# Side-chain edits to a minibinder for a mycobacterial polyketide cyclase/dehydrase

The starting design was a 66-residue, three-helix minibinder against a Mycobacteriaceae protein of the polyketide cyclase/dehydrase and lipid transport family. All complexes described here were modeled, and every binding outcome is a prediction drawn from them.

Target sequence: MSRTVDFAVESTASVEQIHRAFCERDYWLARLKAFGGFGRLDSLEVGADGCATVVVTQDLRHDALPGLVARFFPHEWKVVQNETWGPVEDGRLRGIVSITTYGAPGTGVGKVVMEPVPVGSRLTCAATVEFKVPLVGAMIEAVMGKLLAQQISVIQQFTTKWIAEFAL

Starting design: NDDDVLEKYVSGNLQGTFILASIAYPIYKAVMARGEEGAPEKAEKAVRSFLDRVVRLSDRAVARAQ

Predicted complex (target, then binder):
Amino acid sequence: MSRTVDFAVESTASVEQIHRAFCERDYWLARLKAFGGFGRLDSLEVGADGCATVVVTQDLRHDALPGLVARFFPHEWKVVQNETWGPVEDGRLRGIVSITTYGAPGTGVGKVVMEPVPVGSRLTCAATVEFKVPLVGAMIEAVMGKLLAQQISVIQQFTTKWIAEFAL
Amino acid sequence: NDDDVLEKYVSGNLQGTFILASIAYPIYKAVMARGEEGAPEKAEKAVRSFLDRVVRLSDRAVARAQ
Repeated sequence: MSRTVDFAVESTASVEQIHRAFCERDYWLARLKAFGGFGRLDSLEVGADGCATVVVTQDLRHDALPGLVARFFPHEWKVVQNETWGPVEDGRLRGIVSITTYGAPGTGVGKVVMEPVPVGSRLTCAATVEFKVPLVGAMIEAVMGKLLAQQISVIQQFTTKWIAEFAL
Repeated sequence: NDDDVLEKYVSGNLQGTFILASIAYPIYKAVMARGEEGAPEKAEKAVRSFLDRVVRLSDRAVARAQ
């Protein structure tokens, strides 16, 4: 069972500005500091062609909510996020974001395209989330889809602000 | 208190969405493991209650970001 969601977000930052930000280690560290809890930047690799690959891991044993999970804490409980961006082609930036949970049956894959508009850029995303739990999986997936759309909007606002403050 | 902790996982954190979904899984398992009459319905209700809180907190966090 899975759920697919589609949404769009606009930014005053240009496609090129966003791509440059994604190639900067300081951008990812700032994003993690702002939102990432106890997540760590495992790697940022930028190829000669401008393709950026980012890996972030959050170990849920250190991030588990007190009292909610103590008795039912899985032996391994972590989330790994992989993002691949660029290079910019025909003015467009394409990305693939994948998220895998360990200790729970959740996965997500998003395909993102950013393209120029008269004032800045427009992000479109098609995301598929899957949470394989009897009876409640569809309910969980519906909420995940809503949250992902909201999270990407907040992230684009952050990225736009970061670019304005630290414009390259 | 608990809302403050949950809110930091719904505010701009793609992994946080999956963390919150992963918390729903132990809730489901805990209720099912009791073996009580009506366990599937109780598990669904508990998960729905948790997810409704998550949605409310996410909506609030998005409003603050704007």

The binder's second helix lay between the target's strands and the helical stretch around target M144, with binder L14, Q15 and F18 facing the strands. The third helix ran along target M139, V143, K146 and Q150, while the first touched target L65 and Q151. Each candidate was made from the working design, the best so far, and compared with it.

## Y25W

Binder Y25, in the second helix, rested against target A104, P105, F131 and V133. The candidate with tryptophan there ranked better and became the working design. W25 kept F131 and V133 and, in this model, traded the other two for P134 and V136. The larger ring probably covered this nonpolar loop more fully.

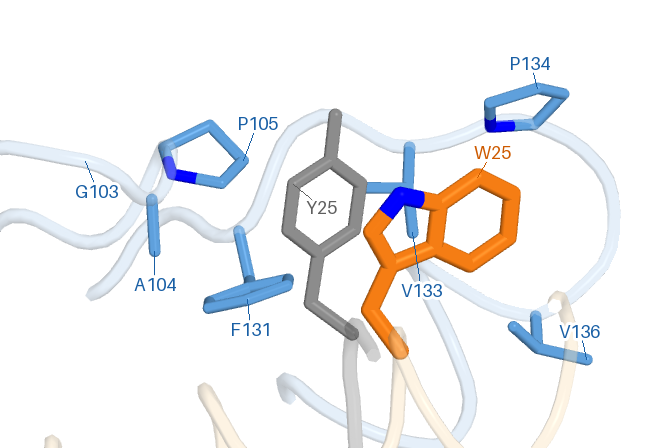
Y25W near target F131, V133, P134 and V136, with the old side chain gray, the new one orange and target residues blue. Each close-up shows one of several predicted models, with close polar atoms joined by dashes; the text follows the consensus of the predictions, so the two can differ.

## Q15L, L51D and V55Y

Binder Q15 hydrogen-bonded to the backbone of target V56. In the third helix, L51 touched target M139, I140 and V143, and V55 touched V143 and K146. Together these edits brought a large predicted loss and were dropped.

L15 could not make the hydrogen bond, D51 kept only V143, and Y55 shifted to K146 and Q150. A charge on a nonpolar patch and an unpaired backbone group are both plausible costs.

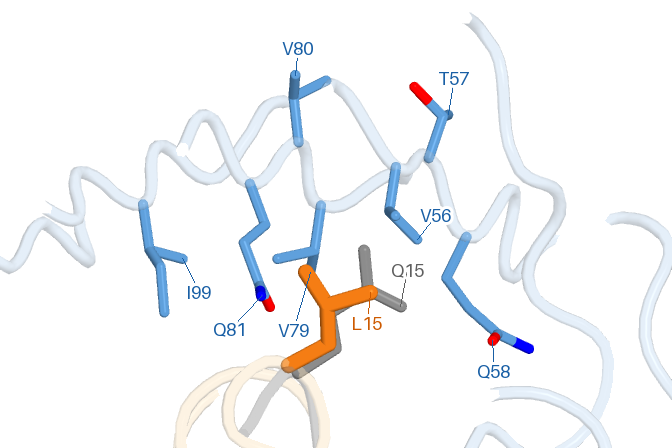
Q15L among target V56, V79 and Q81.

## E44R

Binder E44, in the third helix, lay against target M139. Reversing its charge left the ranking about level, and the edit was set aside. R44 only grazed target L135, V136 and M139, none of which offers a charged partner.

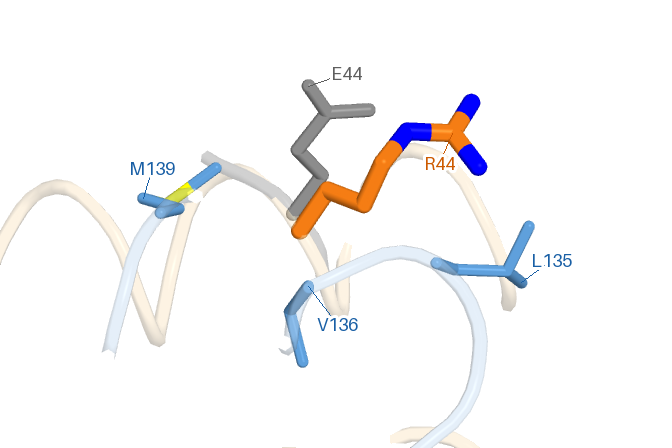
E44R beside target L135, V136 and M139.

## L14V, K29S and V47M

Binder L14 nestled among target Q81, I99, L148, I152 and I155. K29 hydrogen-bonded to the backbone of target F72, and V47 brushed V136, M139 and I140. This candidate ranked far worse and was discarded.

V14 reached only Q81 and I155, S29 had no steady contact, and M47 met I140. An underfilled pocket at position 14 may explain much of the loss, though the edits were not separated.

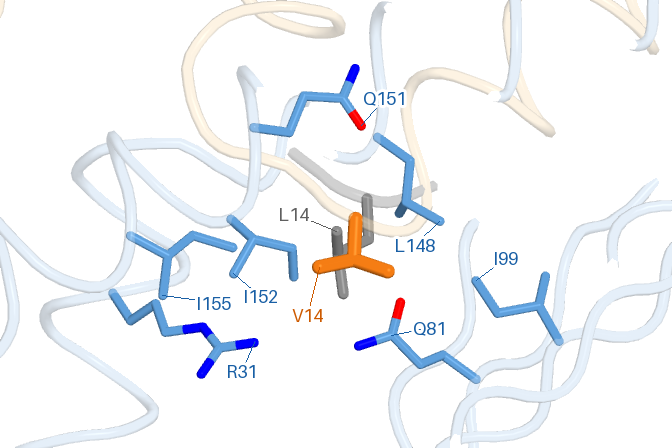
L14V among target Q81, I99, L148, I152 and I155.

## D59E

Binder D59, in the third helix, formed a salt bridge with target K146 and a hydrogen bond with Q150. Glutamate gave no clear predicted gain or loss, so aspartate stayed. E59 kept the salt bridge without the hydrogen bond, suggesting that the latter added little.

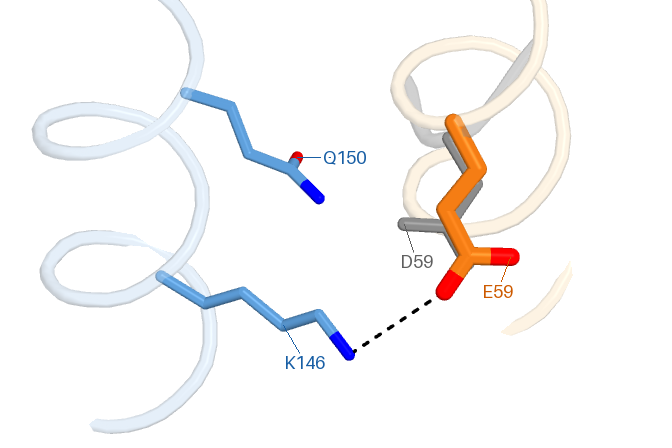
D59E beside target K146 and Q150.

## T17S and S58T

Binder T17 sat against target M144, L147 and L148 and hydrogen-bonded to Q151, while S58 hydrogen-bonded to target Q150. A large predicted loss followed, and neither edit was kept.

S17 lost both L148 and Q151, and T58 touched L147 instead of bonding to Q150. Removing a methyl group at position 17 probably loosened the packing, and the lost polar contacts may have added to the cost.

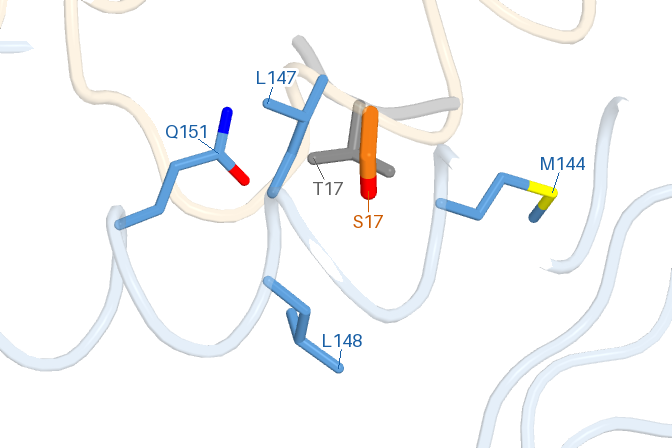
T17S beside target M144, L147, L148 and Q151.

## T17V, P26V and E44R

Binder T17 again started against target M144, L147, L148 and Q151. P26, within the second helix, touched target F72 and F73, and E44 touched M139. The combination ranked better, and all three edits entered the working design.

V17 gave up the Q151 hydrogen bond but kept the nonpolar contacts, and the backbone of binder S11 and G12 now bonded to Q151. V26 kept both phenylalanines, and R44 met target V136. Valine plausibly suited the oily surroundings at 17 and made a more regular helix than proline at 26. Since E44R alone had been neutral, the valines were the likelier source of the gain.

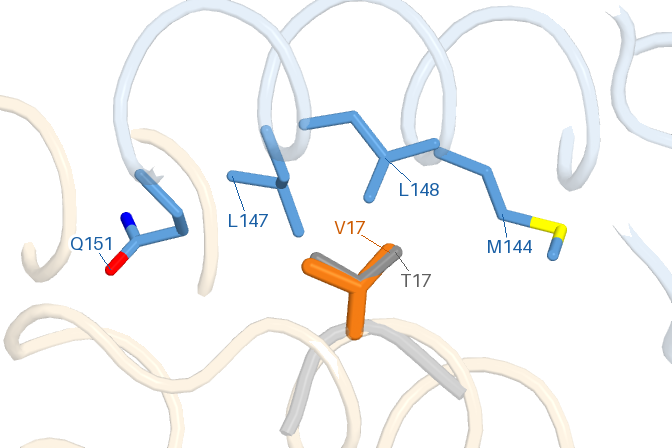
T17V beside target M144, L147, L148 and Q151.

## Q15L, A30G and V62A

Binder Q15 now hydrogen-bonded to target Q58 and the backbone of V56 and V79. A30 grazed target F72, and V62 touched Q150. The candidate ranked worse and was not retained.

L15 fitted against V56, V79 and Q81 without those bonds, G30 still grazed F72, and A62 only brushed target V154. Both candidates containing Q15L had lost ground, which hinted that the amide mattered, although glycine could also have weakened the helix.

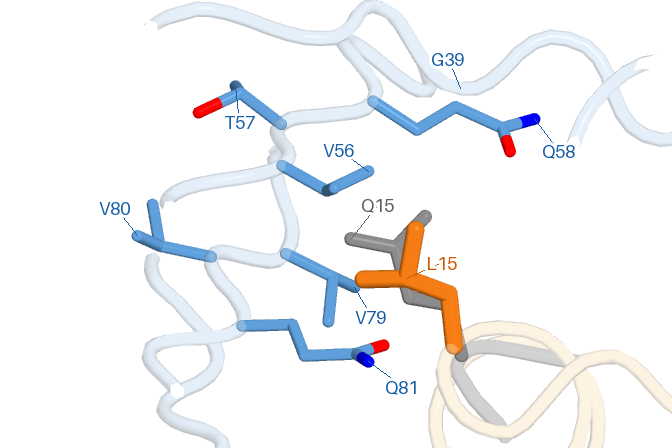
Q15L among target V56, Q58, V79 and Q81.

## D2E

Binder D2, at the start of the first helix, had no steady target contact. The ranking was essentially unchanged with glutamate, and the working design stood. E2 likewise found no lasting partner.

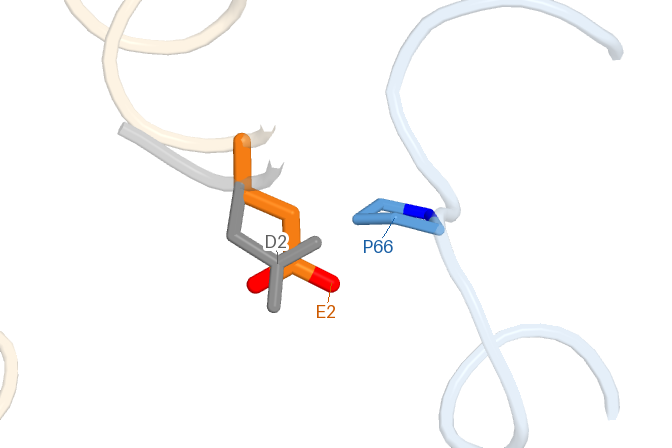
D2E with target P66.

## Y28L and A61V

Binder Y28, in the second helix, leaned on target L135 and V136, while A61, in the third, had no steady contact. The pair produced a predicted gain and was carried forward.

L28 held the same two partners, and V61 lightly touched target V154. Elsewhere, binder K29 and A33 engaged target F72. Leucine may have fitted the aliphatic loop more neatly, but the contacts did not reveal which edit helped.

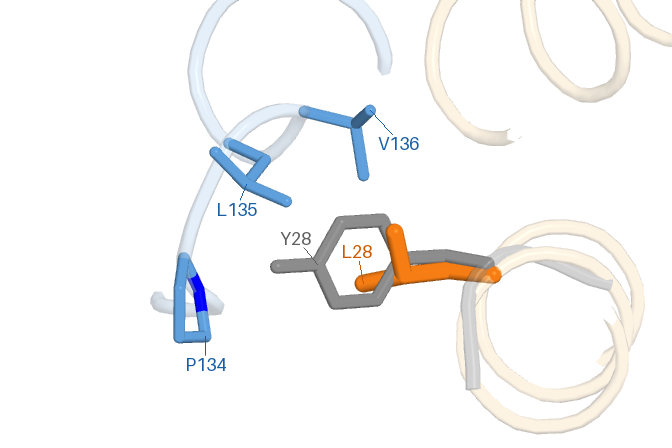
Y28L beside target P134, L135 and V136.

## P40I

Binder P40, early in the third helix, touched target L135. Isoleucine ranked about the same and was not adopted. It met the same leucine, so its extra bulk apparently found little more to cover.

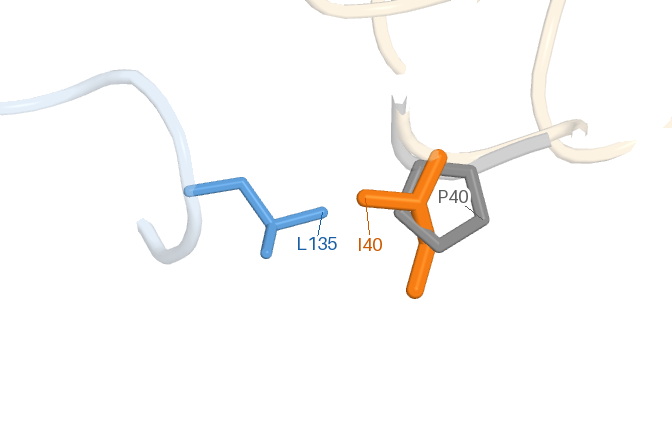
P40I beside target L135.

## I19L, A30L and V47F

Binder I19 lay against target Q58 and L60, A30 against F72, and V47 against V136. The predicted loss was large, and the working design stayed as it was.

L19 moved to target F73 and W77, L30 added L68, and F47 added M139 and I140. However, binder A24 lost target I140, L28 lost L135, and K29 lost its bond to F72. The new side chains may have displaced the second helix despite their added contacts.

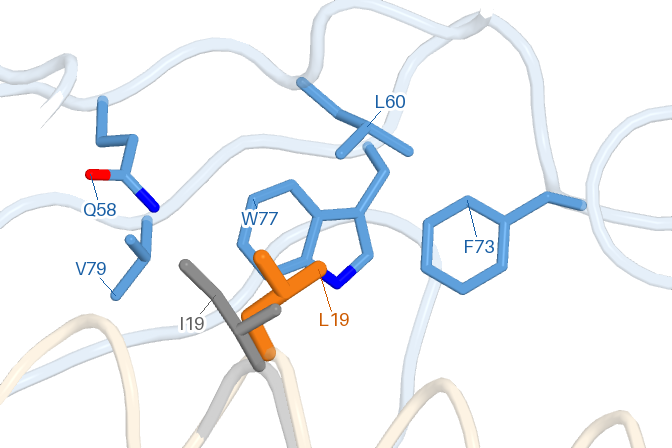
I19L among target Q58, L60, F73 and W77.

## A33M and L51M

Binder A33 touched target F72, and L51 touched M139, I140 and V143. With both changed to methionine, the ranking hardly moved, and neither was kept.

M33 stayed on F72, while M51 retained only V143. The earlier D51 had also kept only V143, so any penalty from that aspartate probably reflected its charge more than lost contacts.

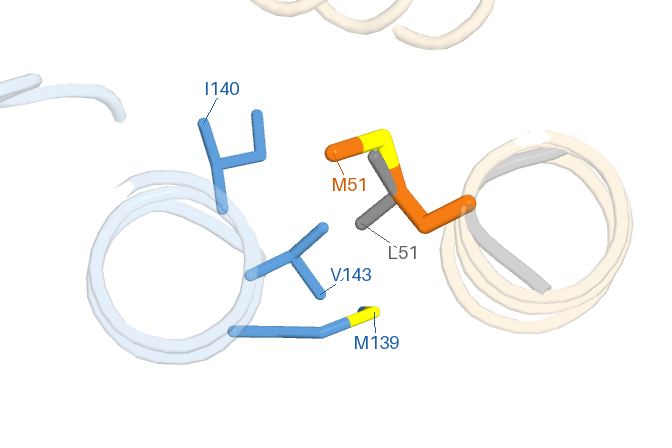
L51M beside target M139, I140 and V143.

## F18Y

Binder F18 sat among target I99, G106, T107, G108, M144 and L148. Tyrosine made no appreciable difference to the ranking, so phenylalanine remained. Y18 hydrogen-bonded to the backbone of T107 and G108 and gained T101, but lost L148. The new bonds may simply have repaid the cost of burying a hydroxyl.

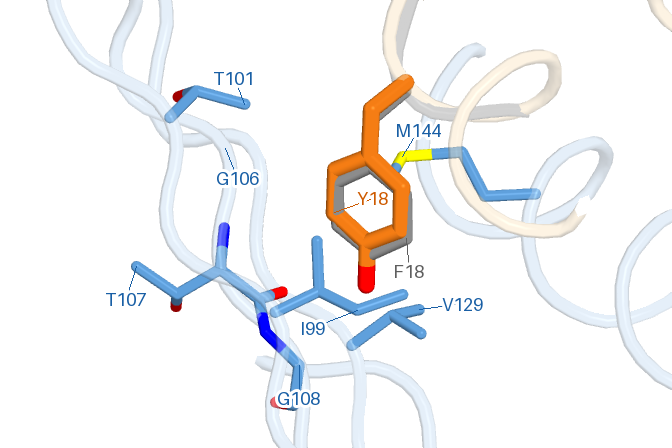
F18Y among target I99, T101, G106, T107, G108 and M144.

## L14N, F18L and A21V

Binder L14 contacted target Q81, L148, Q151, I152 and I155. F18 lay between the strand residues and M144 and L148, and A21 touched F131 and M144. This candidate ranked far worse and was dropped.

N14 made only glancing contacts, L18 lost M144 and L148, and V21 lost M144. The backbone bonds from binder S11, G12 and N13 to target Q151 also disappeared. A polar side chain at 14 and a smaller one at 18 likely unseated this part of the helix.

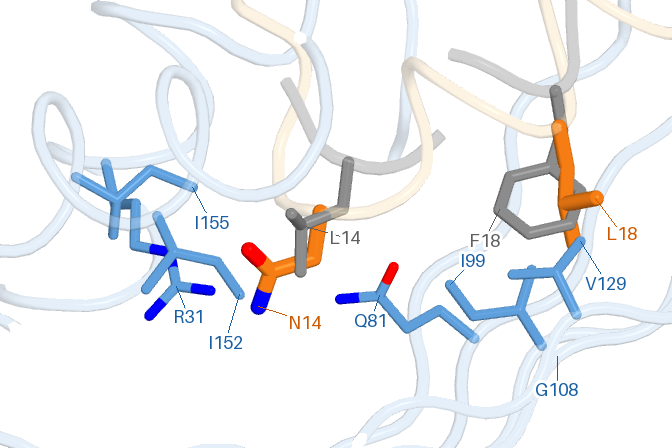
F18L and L14N among target Q81, I99, G108, I152 and I155.

## L14H and A21L

Binder L14 occupied the same site by target L148, I152 and I155, with A21 against F131 and M144. The result was a large predicted loss, and both edits were discarded.

H14 touched Q81, I99 and I152 but no longer L148, Q151 or I155. L21 added I140, while binder S11 and G12 lost their bonds to Q151. Histidine probably matched the pocket poorly, and leucine may have crowded a spot sized for alanine.

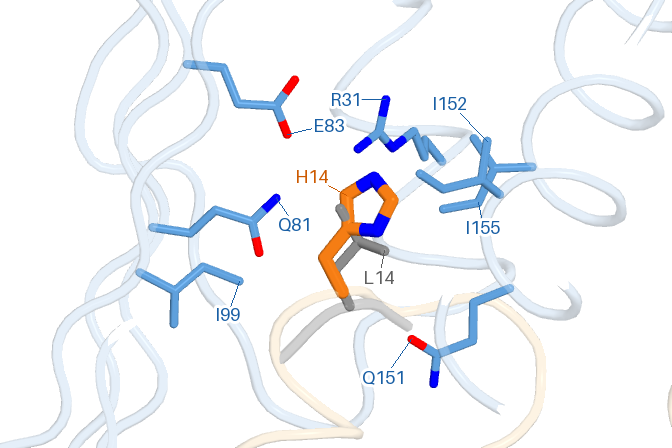
L14H among target Q81, I99, Q151, I152 and I155.

## The resulting design

The best design overall carried T17V, Y25W, P26V, Y28L, E44R and A61V. It ranked far better than the start, with a confidently predicted interface.

Final sequence: NDDDVLEKYVSGNLQGVFILASIAWVILKAVMARGEEGAPEKARKAVRSFLDRVVRLSDRVVARAQ

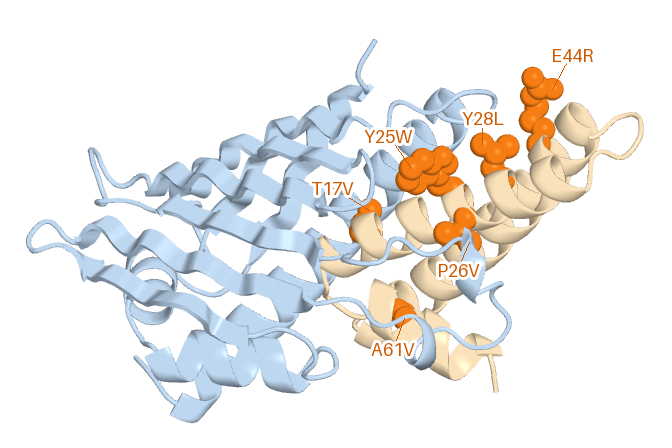
The final complex, with the target pale blue, the binder pale orange and side chains that differ from the start as orange spheres.

## What the predictions favor

The predictions favor a closely fitted, mostly nonpolar second helix. Binder position 14 appears to need leucine against target L148, I152 and I155: every replacement came with a large predicted loss, though always alongside other edits. Position 18 suits phenylalanine or tyrosine, and position 21 seems best left as alanine. Tryptophan at 25, against target F131 and V133, was the only edit to give a predicted gain alone. Valines at 17 and 26 and leucine at 28 were favored within combinations.

The polar contacts to preserve are those from binder Q15 to the backbone of target V56 and V79, from the backbone of binder residues 10 to 13 to target Q151, and from binder S58 to Q150. On the third helix, the models favor leucine or methionine at 51 and accept either acid at 59, opposite target K146.

Avoid charge at 51, smaller or polar residues at 14, serine at 17, and extra bulk at 21 or 47, bearing in mind that each warning rests on combined edits. The swaps tried at binder positions 2, 40 and 44 did little on their own for predicted binding.